Nanobody substitutions against a bacterial peroxiredoxin

The target is a thioredoxin-dependent peroxiredoxin from Micrococcales: MTRLAAGDLAPALSLDGTDGPVDLAALAGRRVVIYFFPKAFSPVCTDQVCSYRDELPAITAADALVYGVSPDPLDELSRFANQFDLGHALLSDPDATTAQRWGAWGPKTVNGQAMVGLLRSTFVVGPDGTVESADYEVDGRTDAAARLAGLSAR

The starting nanobody, numbered sequentially along its chain: QVQLVESGGGLVQPGGSLRLSCAASGFAFIDYAMTWVRQAPGKGPEWIATIKDSGTAHYADSTKGRFTISRDNAKNTLYLQMTSLKPEDTALYYCARQPSFPRYRHGRIYRGPGTQVTVSS

Modelled complex:
């Protein structure tokens, strides 16, 4: 799985979501923030989705859409989104095929143990369908603010 | 209730032209960016063109100036004018409403059932 870089064409993304299916092809012409997170209800992932919730008005004022993607089943993501009153949709990638296509799958260390799994990653896809930024070492607690800062500098 | 209904598809010879329409109802059409997407059998969805509420249009390279997206806000209708059609343009074409501020919530994309375009001799 090759990591994406700025200028690459964004890979396909077509997933079931908490507010219906989402297809990245149908969002072209718009700037889209896509963040991959490992596990609903974990502390860092909860901080991340809530930070995006809190920053969503500013992000949408910068003319960008936001979607979160995780391997969790859709019913778990729906409970997660409802519990924290998210204003953006979460998308279910239960076989991690989309994460692998986007290079968001690979070696990582969790609690001192090496493993292979979903890498917390965030991408900004421009209106023409190309990647404007790809971050494979995202800090979940600061990610939303970093995306907003990048969108505001444009 | 948001509804999108496409029409204008059909069988056409290579080199021919078609105009697709997407009739919209159940929402304030003028406030939303609208898009055309196609899907051929056995392939993933392919973006064709998007027109913003401002009227600004963006196109996929695959149509190479052969397709024109437009909107008539008075009629709540989205159009795709296709010319110089090729067999590889054969697909189900559907329109979609993108999420838009200030009505953005939950990221829902509404699409129609599509209209079939078949380019064959």
């Amino acid at each position: 799985m090759t990591r994406l870089a700025a200028g690459d064409l964004a890979p396909a993304l077509s997933l079931d979501g908490t507010d219906g299916p989402v297809d990245l092809a149908a969002l072209a012409g718009r700037r889209v923030v896509i963040y991959f997170f490992p596990k609903a209800f974990s502390p860092v992932c909860t901080d991340q989705v809530c930070s995006y919730r809190d920053e969503l008005p500013a992000i949408t004022a910068a003319d960008a859409l936001v979607y979160g993607v995780s391997p969790d089943p859709l019913d778990e993501l729906s409970r997660f989104a409802n519990q924290f009153d998210l204003g953006h949709a979460l998308l279910s990638d239960p076989d991690a095929t989309t994460a692998q296509r986007w290079g968001a799958w690979g070696p990582k260390t969790v609690n001192g143990q090496a493993m292979v799994g979903l890498l917390r990653s965030t991408f900004v896809v421009g209106p023409d369908g190309t990647v404007e930024s790809a971050d494979y070492e995202v800090d979940g607690r600061t990610d939303a603010a970093a995306r907003l800062a990048g969108l505001s500098a444009r | 209730q948001v509804q999108l209904v496409e029409s204008g598809g059909g069988l056409v010879q290579p080199g021919g032209s078609l105009r697709l329409s997407c009739a919209a109802s159940g929402f304030a059409f003028i406030d939303y960016a609208m898009t055309w997407v196609r899907q051929a059998p056995g392939k993933g969805p392919e973006w064709i063109a998007t027109i913003k509420d401002s009227g600004t249009a963006h196109y996929a390279d695959s149509t190479k100036g052969r397709f024109t997206i437009s909107r008539d806000n008075a009629k709540n209708t989205l159009y795709l004018q296709m010319t110089s059609l090729k067999p590889e343009d054969t697909a189900l074409y559907y329109c979609a409403r993108q999420p838009s501020f200030p009505r953005y919530r939950h990221g829902r994309i509404y699409r129609g059932p599509g209209t079939q375009v078949t380019v064959s001799s």

All structures and binding outcomes here are computed predictions, not measurements.

Trial 1. What does H106→R do in the binder's CDR3 loop? Result: predicted binding is essentially unchanged, and the starting design remains the reference, the best design so far. Arginine keeps histidine's packing against target D19, adds contacts with L86, G87 and H88, and moves a backbone hydrogen bond from G87 to A89. Meanwhile, binder R105 loses its salt bridge to target D85, and binder R108 its hydrogen bonds to D19, so gains and losses may cancel.

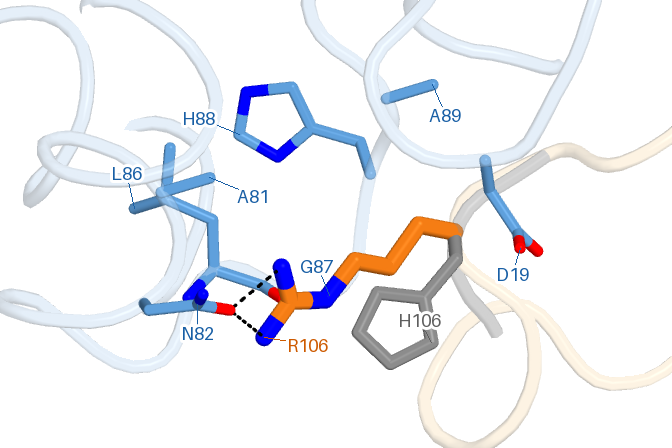
H106→R, with the old side chain gray, the new one orange, and target residues including D19, G87 and A89 blue. These views use one predicted model apiece and draw its polar contacts as dashes; the discussion ignores those that don't recur across predictions.

Trial 2. How does H106→I fare at the same position? Result: predicted affinity decreases. Histidine rests against target D19 and pairs its backbone with G87, whereas the isoleucine variant cannot be placed reliably on the target. A branched, nonpolar side chain may suit this spot beside an aspartate less well than histidine or arginine.

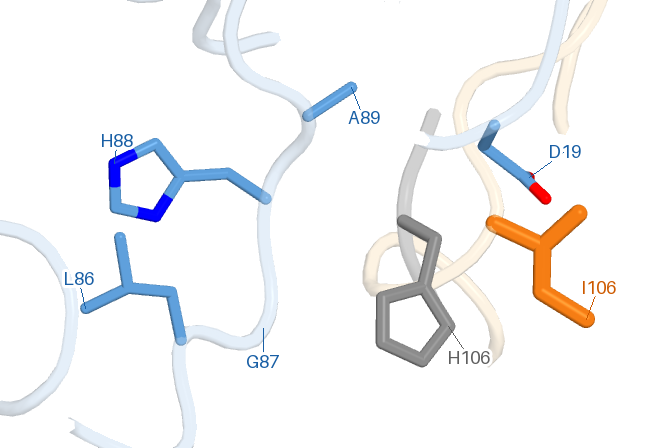
H106→I beside target D19 and L86 through A89.

Trial 3. What follows from H58→Y in CDR2? Result: predicted affinity stays about level, so the reference keeps histidine. Either ring lies against target G29, suggesting that both fit this surface. Elsewhere, binder Y104 loses contact with target L65 and V66, and binder H106 with target D19, at no evident net cost.

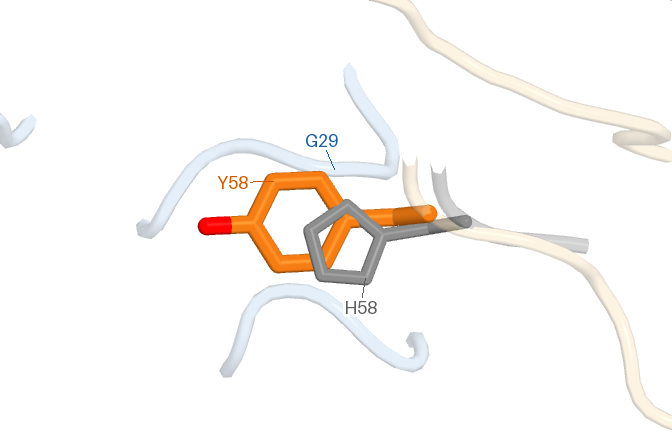
H58→Y next to target G29.

Trial 4. What happens with P99→Y in CDR3? Result: a large predicted loss. Proline nestles against target L27 and L65 while its backbone hydrogen bonds to R30. With tyrosine, no dependable binding arrangement emerges. The larger ring probably crowds this site, and the loop also gives up proline's rigidity.

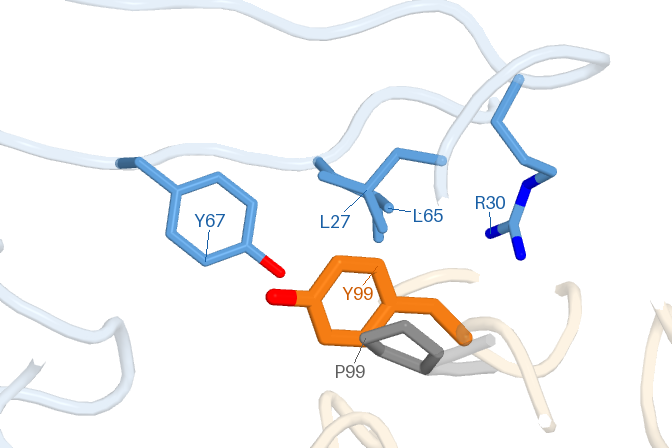
P99→Y overlaid on the reference pose, with target L27, R30, L65 and Y67.

Trial 5. How does A33→G in CDR1 affect the design? Result: predicted binding is about the same, and alanine stays. Its methyl group only grazes target R30, so glycine, which makes no lasting contact, presumably has little to lose. Binder R108 also drops a hydrogen bond to the backbone of target D19.

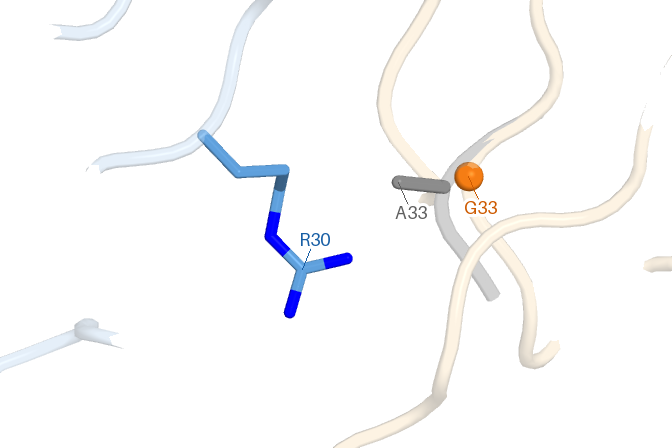
A33→G near target R30.

Trial 6. What comes of F101→Y, which adds a hydroxyl to a CDR3 ring? Result: predicted affinity increases, and this variant becomes the reference. Both rings lean on T60 in a target helix. Binder P45 gains contact with target A25, while binder R105 loses its salt bridge to target D85 and binder R108 a hydrogen bond to target D19. These shifts do not clearly explain the gain.

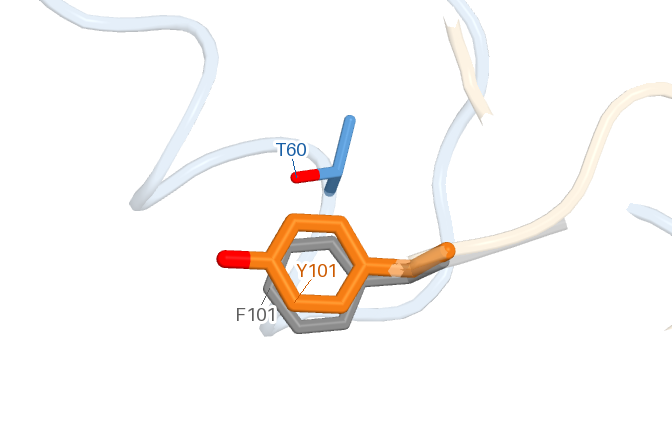
F101→Y beside target T60.

Trial 7. What about Y101→N, a smaller polar residue in that place? Result: the variant is expected to be a weaker binder. Asparagine does not maintain tyrosine's contact with target T60, which passes to binder P102. In the binder framework, Y94 gains a hydrogen bond to target D23 and P45 leaves target A25. Polarity without the large ring seems insufficient here.

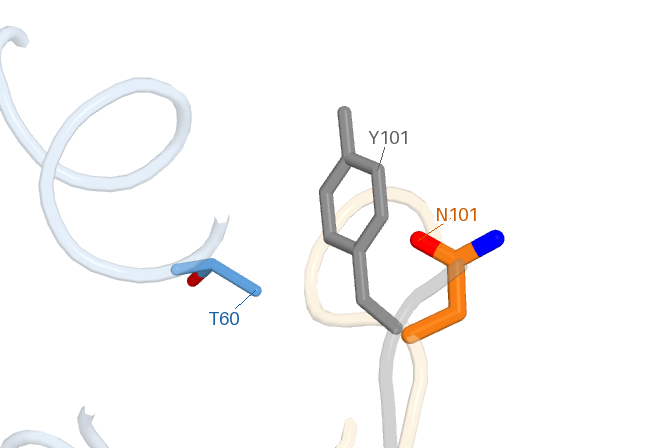
Y101→N with target T60.

Trial 8. How does CDR3 respond to G107→I? Result: predicted binding is reduced. Isoleucine touches target D19, H88 and A89, but glycine's backbone hydrogen bond to target Y67 disappears. Binder I109 and P45 also lose their packing against target A26 and A25, respectively. The added bulk may displace the loop, costing more than the new contacts return.

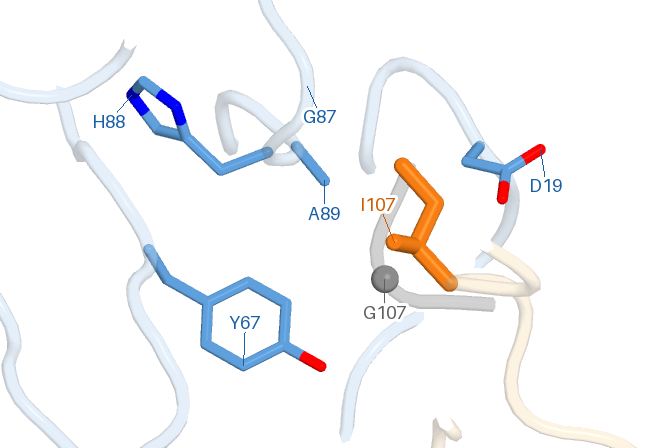
G107→I among target D19, Y67, G87, H88 and A89.

Trial 9. What is the effect of Y104→L in CDR3? Result: the substitution is predicted to impair binding. Although Y104 touches the target in the starting design, it has no persistent contact in the current reference, and leucine has none either. Direct contacts leave this loss unexplained.

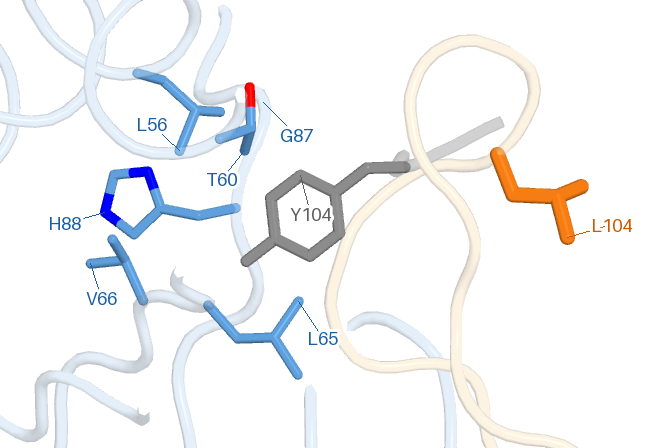
Y104→L with target residues including L56, T60, L65 and V66.

Trial 10. Where does T35→W in CDR1 lead? Result: predicted affinity decreases sharply. The small threonine sits against A26 in a target helix, and the tryptophan variant has no trustworthy modelled position. Its bulky double ring likely keeps the helix from approaching the nanobody as closely.

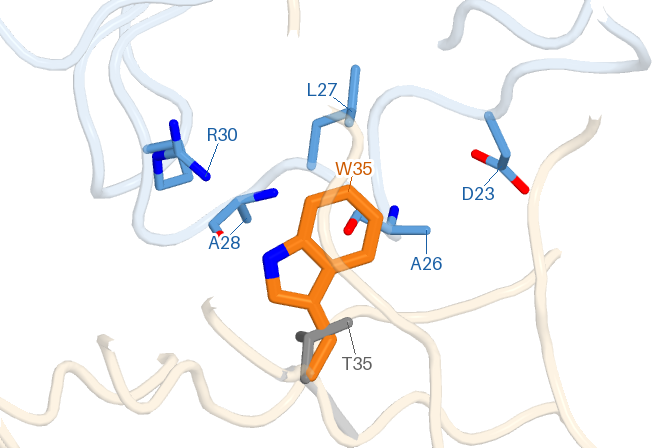
T35→W overlaid on the reference pose, with target D23, A26, L27, A28 and R30.

Trial 11. What does the charge reversal R105→D do in CDR3? Result: a large predicted gain, carried forward in the new reference. Arginine only brushes target D19 and G87, and aspartate has no stable partner. Binder Y101 picks up target A61, while binder P45 and W47 lose target A25 and D128, respectively. A change in the loop's preferred shape is possible, but the contacts do not account for so large an effect.

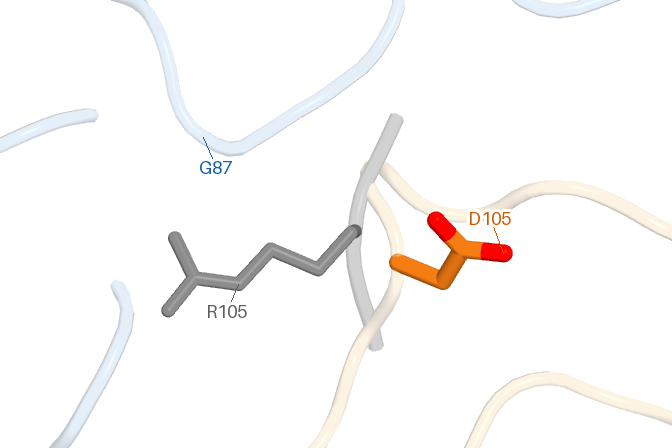
R105→D near target G87.

Trial 12. How does A57→I in CDR2 compare? Result: predicted binding is improved, and isoleucine joins the reference. Neither residue touches the target consistently. The neighboring binder H58 gains packing against target P127, while binder H106 loses a hydrogen bond to the backbone of target L86. The benefit may be indirect, through the positioning of CDR2.

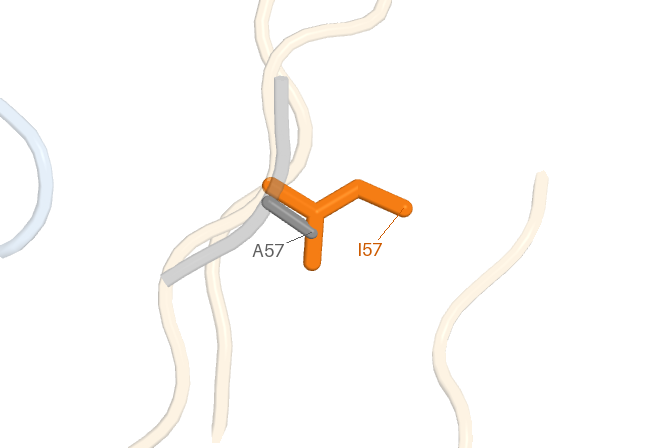
A57→I, with no target residue close enough to be drawn.

Trial 13. What does P99→F bring to CDR3? Result: the variant is expected to be a much weaker binder. Proline's packing against target L27 and L65 and its backbone bond to R30 give way to an uncertain complex. Phenylalanine behaves like tyrosine here, which points to aromatic bulk or the loss of proline, rather than the hydroxyl, as the likely problem.

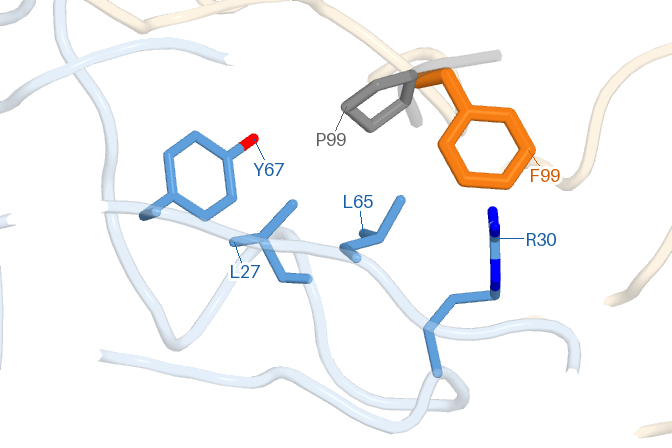
P99→F overlaid on the reference pose, with target L27, R30, L65 and Y67.

Trial 14. What happens when Y104→R puts a positive charge in CDR3? Result: predicted affinity increases, making this the reference. Neither side chain holds a lasting target contact, so the cause is unclear. Since leucine impairs predicted binding in an earlier reference, one possibility is that this position prefers a side chain that interacts well with water.

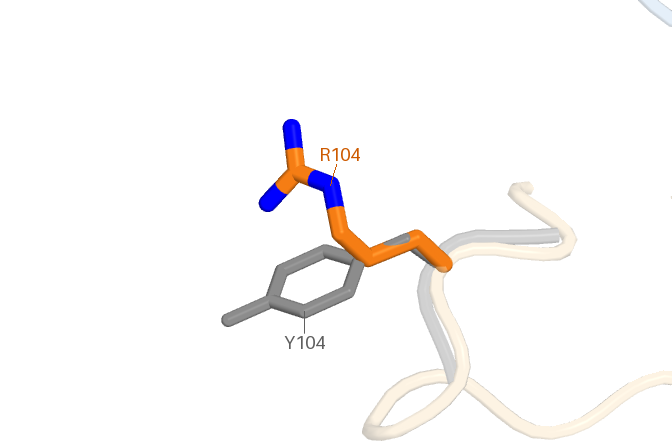
Y104→R, with no target residue near enough to show.

Trial 15. How does Q98→P play out near the start of CDR3? Result: predicted binding is greatly reduced. Glutamine hydrogen bonds to the target backbone at A26, L27 and A28 and packs against L27. Proline has no side-chain amide and only skims A26 and L27, and binder P99 loses its backbone bond to target R30. Losing this network probably explains the drop.

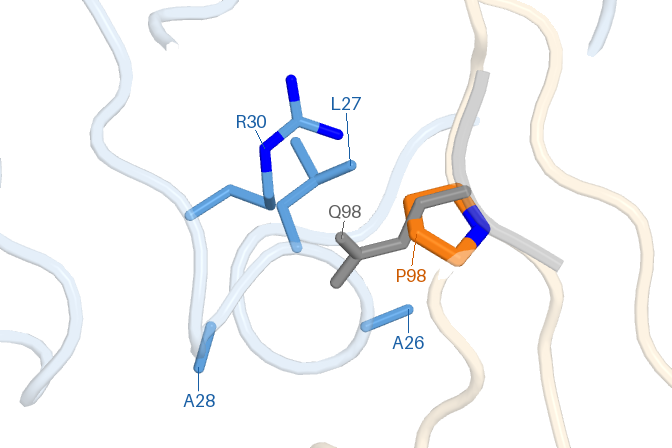
Q98→P beside target A26, L27, A28 and R30.

Trial 16. What does R108→N change farther along CDR3? Result: a predicted loss. Asparagine keeps arginine's packing against target D19 and even adds a hydrogen bond to its backbone. Arginine's positive charge near that acidic residue may be worth more than the new bond, although no salt bridge is modelled between them.

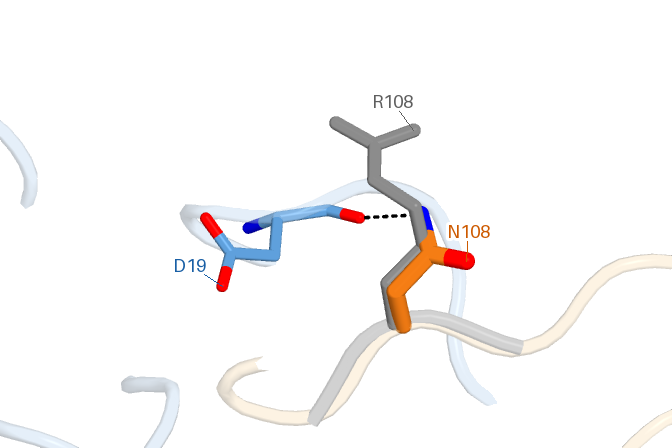
R108→N next to target D19.

Trial 17. What about Q98→L, a nonpolar residue of similar size? Result: this is predicted to impair binding severely. Leucine lies against target L27 and R30 but cannot make glutamine's side-chain hydrogen bonds. Binder K52 and P99 also lose their bonds to target G29 and R30, respectively. Together with the proline variant, this suggests that position 98 needs hydrogen bonding as well as fit.

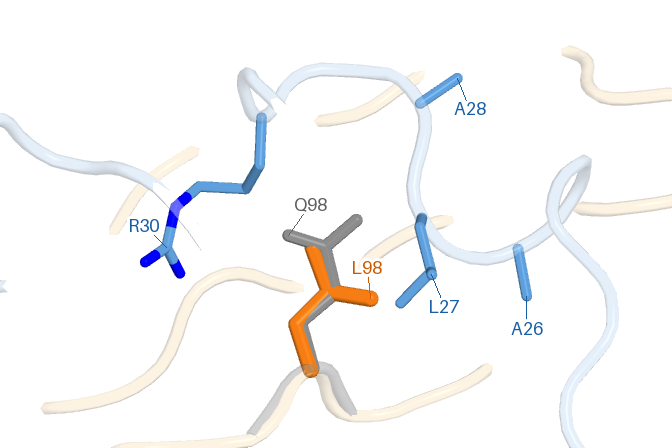
Q98→L with target A26, L27, A28 and R30.

Trial 18. How does T50→L fare in CDR2? Result: predicted affinity decreases steeply. Both residues touch target G29, but leucine lacks the hydroxyl that bonds to the backbone of A28. Binder K52 and H58 lose their contacts with G29, and binder W47 parts from target D128. A hydrogen bond gained between binder Y94 and target D23 apparently cannot compensate.

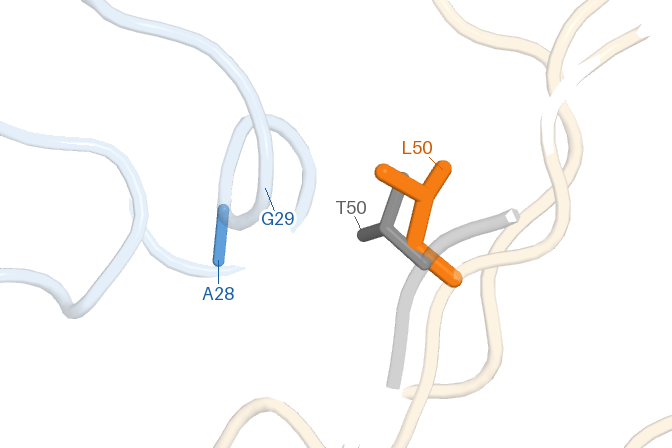
T50→L beside target A28 and G29.

The best design overall comes from trial 14 and carries A57→I + F101→Y + Y104→R + R105→D. It is expected to be a much stronger binder than the start, and its interface is modelled with confidence.

Its sequence: QVQLVESGGGLVQPGGSLRLSCAASGFAFIDYAMTWVRQAPGKGPEWIATIKDSGTIHYADSTKGRFTISRDNAKNTLYLQMTSLKPEDTALYYCARQPSYPRRDHGRIYRGPGTQVTVSS

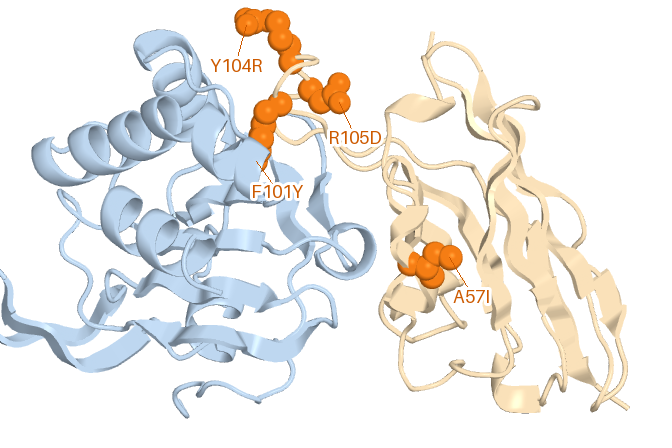
The final complex, with the target pale blue, the binder pale orange and the substituted side chains as orange spheres.

The predictions favor a binder that fits closely around target A26 through R30 and hydrogen bonds to the backbone there. That means the amide of binder Q98, the small hydroxyl-bearing T50, a compact P99 and a small T35. Every large predicted loss comes from putting bulk at these positions or removing their hydrogen bonds. Binder V37, W47 and I109 add nonpolar packing around them, and binder K52 forms a salt bridge with target D63.

Along the binder's CDR3, the predictions favor tyrosine at 101, which in the final model lies against target L56, L65, G87 and H88 and bonds to the backbone of V66. They also favor histidine or arginine at binder position 106, glycine at 107 and arginine at 108, with isoleucine best avoided at 106 and 107. Binder I57, R104 and D105 each improve predicted binding without steady target contact, so positions outside the contact surface deserve attention too.